Target, the probable transcription termination protein NusA from Methanobacteriales (possibly a single domain): MSIKFNSNEIRYIALFESMTGAMVKDCLVDEDHSKVTYVVKNGDMGLAIGKGGSTVNKVKRAVDKGVEIVEHSDDPTVFIKNLLAPAQLKSIKVLKKESGETIATVTADNTNKRIAIGKDGVNIERAKLLANRQHNISNIILK

Starting design, an 81-residue minibinder: DVDEIEEYLEVDDDASPEEIEERLVDVYNGLREHERRISAPQLRRIRARLRRLSERHPEFALLFAAMFLRLARMLRRAERQ

The two are predicted to dock like this:
Amino acid sequence: MSIKFNSNEIRYIALFESMTGAMVKDCLVDEDHSKVTYVVKNGDMGLAIGKGGSTVNKVKRAVDKGVEIVEHSDDPTVFIKNLLAPAQLKSIKVLKKESGETIATVTADNTNKRIAIGKDGVNIERAKLLANRQHNISNIILK
Amino acid sequence: DVDEIEEYLEVDDDASPEEIEERLVDVYNGLREHERRISAPQLRRIRARLRRLSERHPEFALLFAAMFLRLARMLRRAERQ
Repeated sequence: MSIKFNSNEIRYIALFESMTGAMVKDCLVDEDHSKVTYVVKNGDMGLAIGKGGSTVNKVKRAVDKGVEIVEHSDDPTVFIKNLLAPAQLKSIKVLKKESGETIATVTADNTNKRIAIGKDGVNIERAKLLANRQHNISNIILK
Repeated sequence: DVDEIEEYLEVDDDASPEEIEERLVDVYNGLREHERRISAPQLRRIRARLRRLSERHPEFALLFAAMFLRLARMLRRAERQ
């Protein structure tokens, strides 16, 4: 289980870590939607955001993409909750199937499903990619 | 492999910028993959070689900065144990 970063991703990580002091566990660059998502080490959100958002605002000025920050968790349930914030979720169930495949099933009312999915499905697609990379979750199913 | 990380830093004097960048990327990923398996003496050797290489290749300053940040964190952890 090793995530390998290319030179471009390493540059984004380096900029973020040097400006914030927060440790980056993962970085997802979405060229199609001009966004970069930083998955920060559990407990480093305060460093990443800074007092009154001062640090994250400096990062946003230095990066020519929309910046999103998600807190990492070793608990896949907590990580999925963080990925789908600010959606209010009724339940999250992570089940390892007999095949070895791991699936997350998330329930929420219709308003919060739309929030979790995001504009053009961007948020749920981001969440699926990061949940797969960090916790080997094959899919996130919204019910 | 942990031993491969030091090999990536054995760069010919006439290596192209593209080769140097590729080697630096490999070192970075190796440090992240083997974060807890690299000994403090090994980390110090890697840091020393990276310092020398960085003096010759200021065009890769951001990549070197990424590696020095990682090495500093890794050394603090390794030396506490």

The site comprised a target helix bearing S7, I10, R11, A14 and E17, the preceding loop with K4 and F5, and the stretch from G21 to K25. The binder faced it with helices 2 and 4. All structures and effects on binding described here were predicted by computation, not measured. Mutations always refer to the binder, and target residues are identified as such.

The first step was A66V, at a helix 4 alanine that rested against target A14. The variant ranked about level with the starting design and was not kept. Valine made the same contact, suggesting room for a little more bulk but no reward for it.

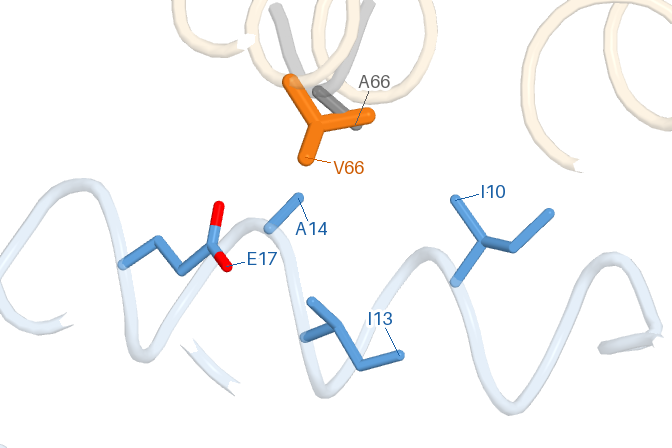
A66V beside target I10, I13, A14 and E17, with the old side chain in gray, the new one in orange and target residues in blue. Each close-up shows one of several predicted models, with close polar atoms joined by dashes; the text goes by what most predictions agree on, which may be fewer bonds.

Step 2 combined E21A and R32D in helix 2. E21 had hydrogen-bonded to target S7 and formed a salt bridge with target R11, while R32 had lain against target F5 and hydrogen-bonded to the backbone of target V24 and K25. The pair ranked far lower. A21 made no lasting contact, and D32 only grazed target I3 and F5. Lost polar bonds at either position could account for the drop.

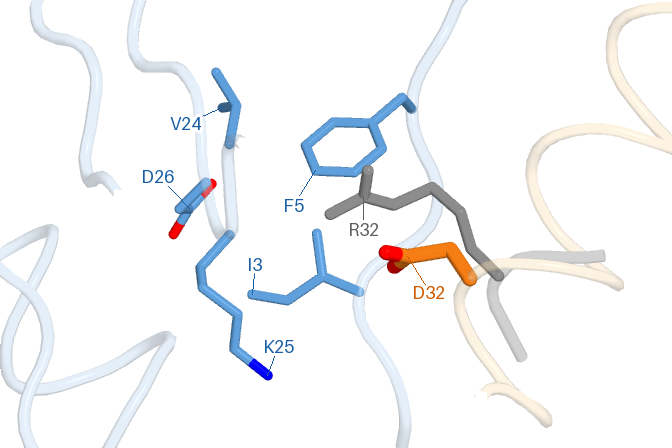
R32D with target I3, F5, V24, K25 and D26.

Step 3 introduced E33K, at the helix 2 salt bridge to target K4, and L63R, at a helix 4 leucine touching target I10. This design fell far below the start in rank. K33 merely brushed target S2, and R63 hydrogen-bonded to target S7 but lay close to target R11. Both mutations added positive charge near basic target residues, a plausible source of the penalty.

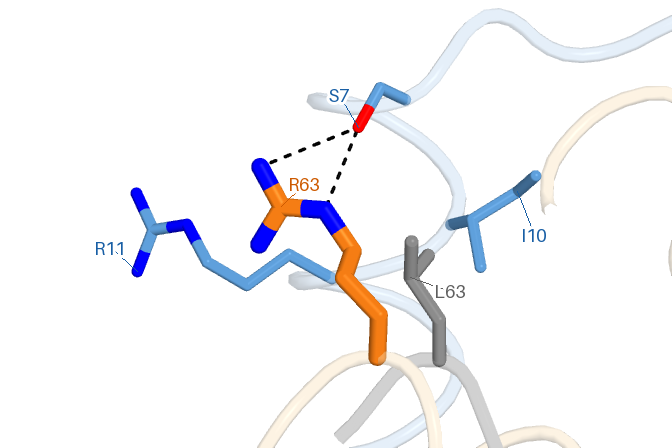
L63R with target S7, I10 and R11.

N29H and R73Q came together in step 4. N29, in helix 2, had touched target K4 and hydrogen-bonded to the target F5 backbone. R73, in helix 4, had reached target E17, the G21 backbone and M23. The result ranked much lower. Histidine kept the backbone bond, but glutamine scarcely met the target. The salt bridges from binder E21 and E33 also disappeared, although binder D26 gained one to target K4. The cost may have come from this wider rearrangement.

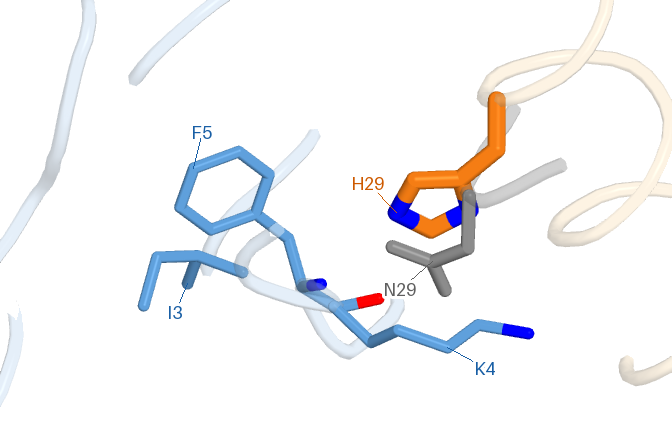
N29H with target I3, K4 and F5.

Step 5 paired E21R, at the glutamate bound to target S7 and R11, with L69T, at a helix 4 leucine lying against target E17. It ranked lower. R21 only skimmed target S7, and the shorter T69 had no stable contact. Charge reversal beside target R11 was a likely contributor, though it was not tested alone.

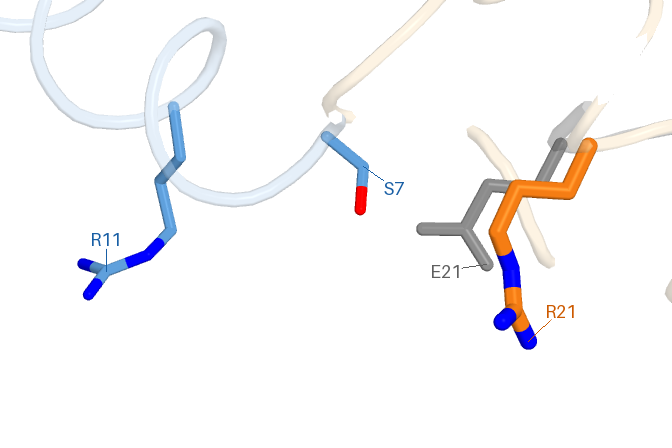
E21R with target S7 and R11.

In step 6, E21D alone shortened the side chain that engaged target S7 and R11. The ranking dropped sharply. Aspartate retained the hydrogen bond and salt bridge but no longer nestled against target S7, and binder R32 lost its bond to target V24. These modest differences did not fully explain so large a fall, but negative charge alone was evidently insufficient.

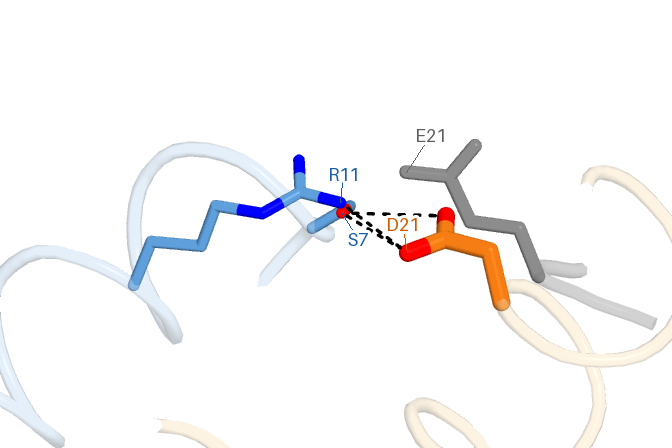
E21D with target S7 and R11.

Step 7, R37E, reversed a helix 2 charge that had no steady partner on the target. The rank was essentially unchanged, and the mutation was not retained. Glutamate also stayed clear of the target, which probably explained the tolerance.

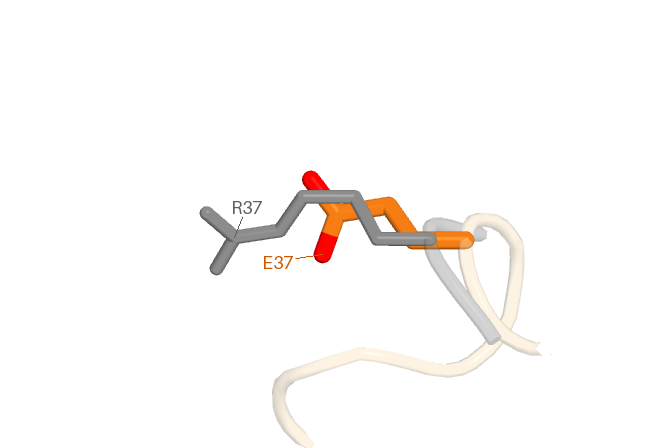
R37E, with no target residue near enough to be drawn.

Y28L, in step 8, replaced a helix 2 tyrosine that leaned on target I10. The variant ranked far lower. Leucine still touched that residue, but binder E21 lost target S7 and binder L63 lost target I10. New salt bridges, from binder E35 to target K41 and binder R73 to target D44, suggested a shifted pose. The aromatic ring may have helped to seat both helices.

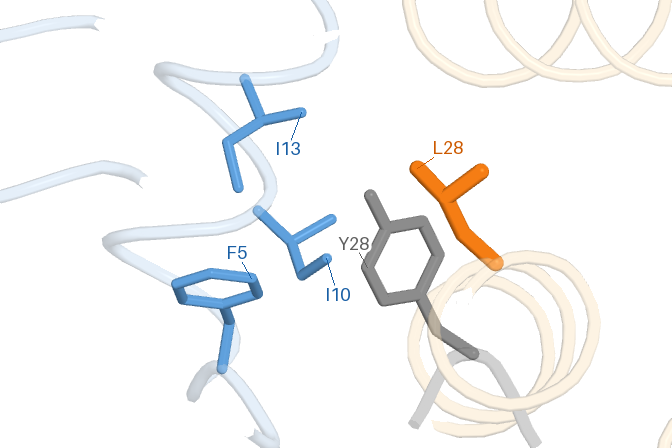
Y28L with target F5, I10 and I13.

Step 9 made N29R and R70Y. N29 had contacted target K4 and F5, and R70, in helix 4, had formed a salt bridge to target E17, touched target M23 and bonded to the target V24 backbone. The design ranked far below the start. No reliable pose was obtained, so new contacts could not be assigned. A long cation beside target K4 was one possible cause.

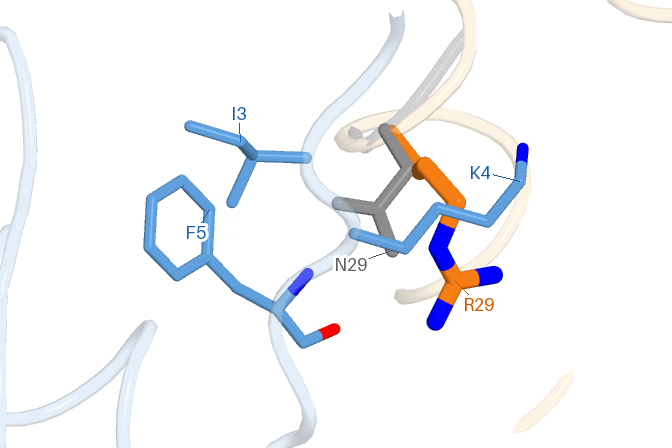
N29R near target I3, K4 and F5, with the variant laid onto the earlier design's pose.

Step 10 was L43A, at a helix 3 leucine with no lasting target contact. It ranked higher and became the best design so far. Alanine made no such contact either, so the interface offered no explanation, and any effect on the binder's own fold remained conjecture.

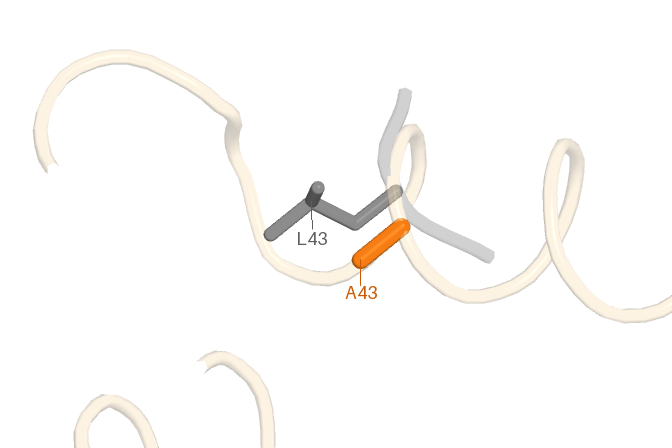
L43A, with no target residue within drawing range.

On that background, step 11 added D1G at the amino terminus and A65L in helix 4. Neither original residue had engaged the target steadily. The combination ranked higher still and was carried forward as the best design so far. G1 remained free of the target, L65 lightly touched target A14 and S18, and binder L62 gained contact with target L15. Broader nonpolar coverage of the target helix may have helped, but neither mutation was isolated.

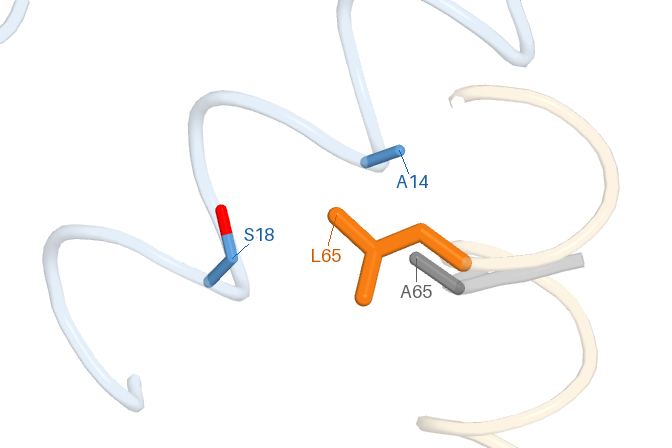
A65L with target A14 and S18.

Step 12 tested L63I and L69I. By then L63 lay against target S7, I10 and R11, and L69 against target E17 and S18. The variant ranked about the same as the best design so far and was set aside. The isoleucines preserved these contacts except that with target S7, and binder Y28 picked up target F5. Similar size and hydrophobicity apparently sufficed.

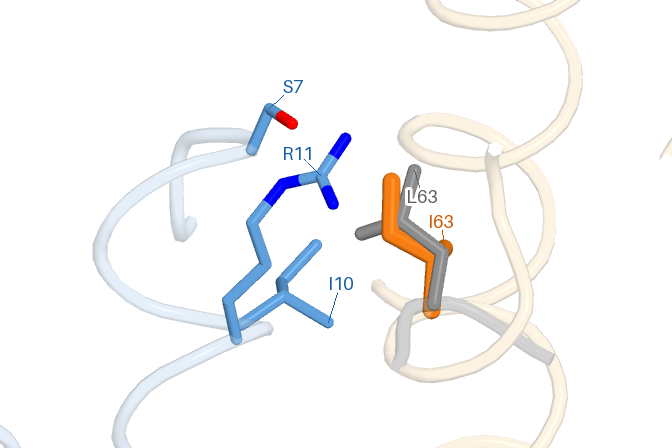
L63I with target S7, I10 and R11.

R32I and R73L followed in step 13. R32 had touched target F5 and bonded to the backbone of target V24 and K25, while R73 now touched target M23 and bonded to the backbone of target G21 and A22. A lower rank resulted. I32 still met target F5 and L73 met target E17, G21 and M23, but neither side chain could donate hydrogen bonds. Binder E21 also lost its salt bridge. New contacts elsewhere seemingly did not compensate.

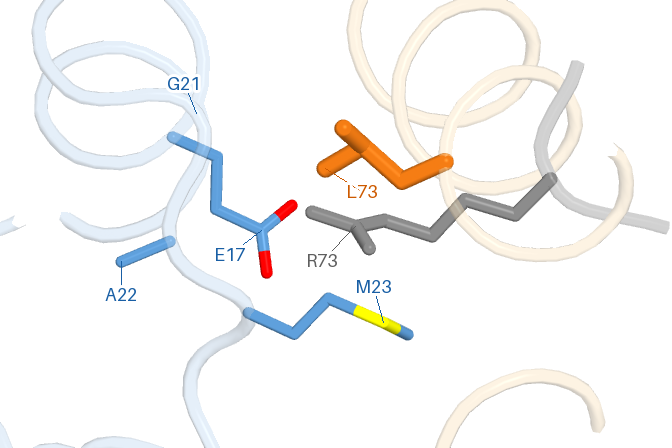
R73L with target E17, G21, A22 and M23.

Step 14, R70E, altered the arginine that paired with target E17 and bonded to the target V24 backbone. The ranking barely moved, and the mutation was not adopted. E70 held no steady contact, binder L62 lost target L15, and binder R73 lost its bond to target A22. The bonds made by R70 thus appeared dispensable in this background.

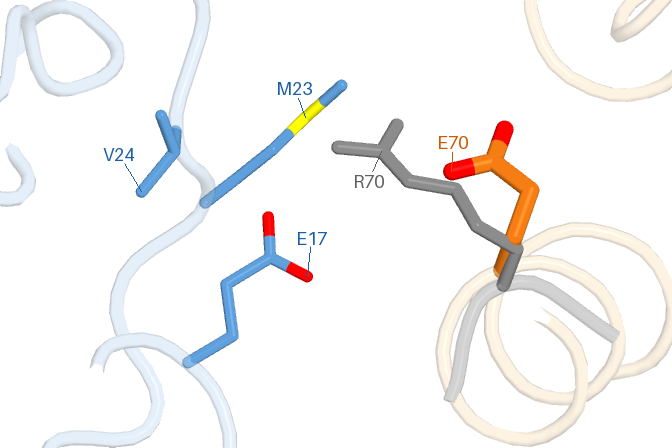
R70E with target E17, M23 and V24.

Step 15 joined E21Q, at the partner of target S7 and R11, to A66S, opposite target A14. It ranked below the best design so far. Glutamine replaced the salt bridge with a hydrogen bond to target R11 and touched target S7 without bonding to it. Serine still met target A14, while binder L63 lost target R11. Either the missing charge or a hydroxyl at a nonpolar contact could have been responsible.

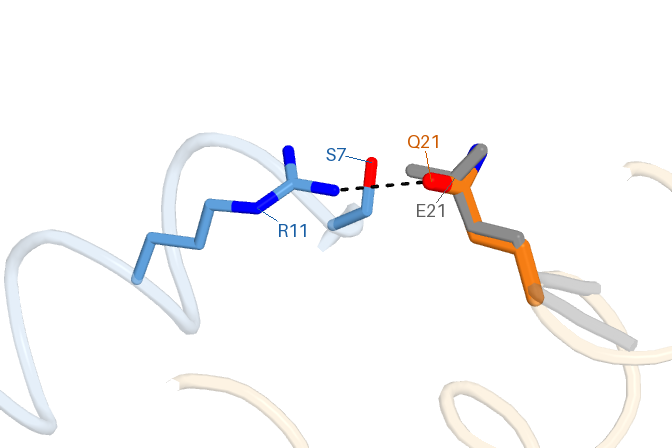
E21Q with target S7 and R11.

In step 16, N29K changed the asparagine contacting target K4 and F5, and R70I changed the arginine bound to target E17 and V24. The variant ranked far lower, and its placement was too uncertain to assign contacts. Because R70E had been tolerated, suspicion fell on a lysine beside target K4, although isoleucine at position 70 could not be excluded as the cause.

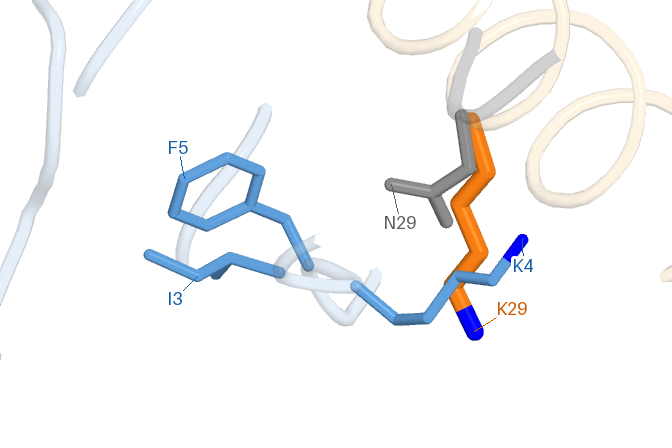
N29K near target I3, K4 and F5, with the variant superposed on the earlier design's pose.

The best design overall came from step 11 and carried D1G, L43A and A65L. It ranked higher than the start and had a confidently predicted interface.

Final design: GVDEIEEYLEVDDDASPEEIEERLVDVYNGLREHERRISAPQARRIRARLRRLSERHPEFALLFLAMFLRLARMLRRAERQ

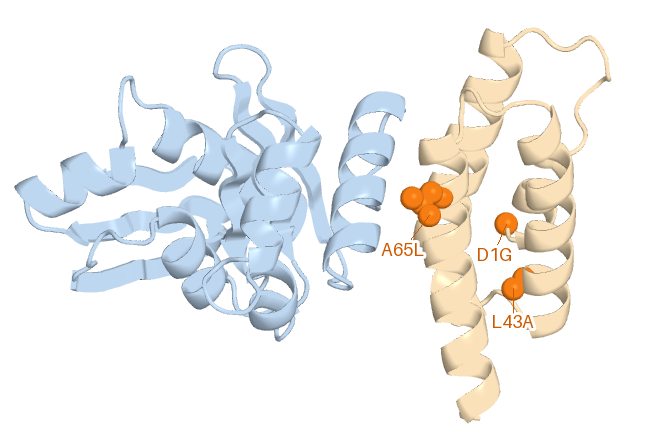
The final complex, with the target in pale blue, the binder in pale orange and side chains differing from the start as orange spheres.

For this target, the predictions favored a helix 2 with glutamate at position 21, facing target S7 and R11, and tyrosine at 28, against target I10. Shortening the former or exchanging the latter for leucine was costly even alone. Evidence from paired mutations also supported asparagine at 29 and arginines at 32 and 73 for bonding to the target backbone, and glutamate at 33 for target K4.

Along helix 4, the predictions favored nonpolar cover of the target helix: leucine at 62, leucine or isoleucine at 63 and 69, alanine or valine at 66, and possibly leucine at 65. Charge mattered little at 37 and 70. The changes to avoid were added positive charge near target K4 or R11 and replacement of the backbone-binding arginines at 32 and 73 with shorter side chains.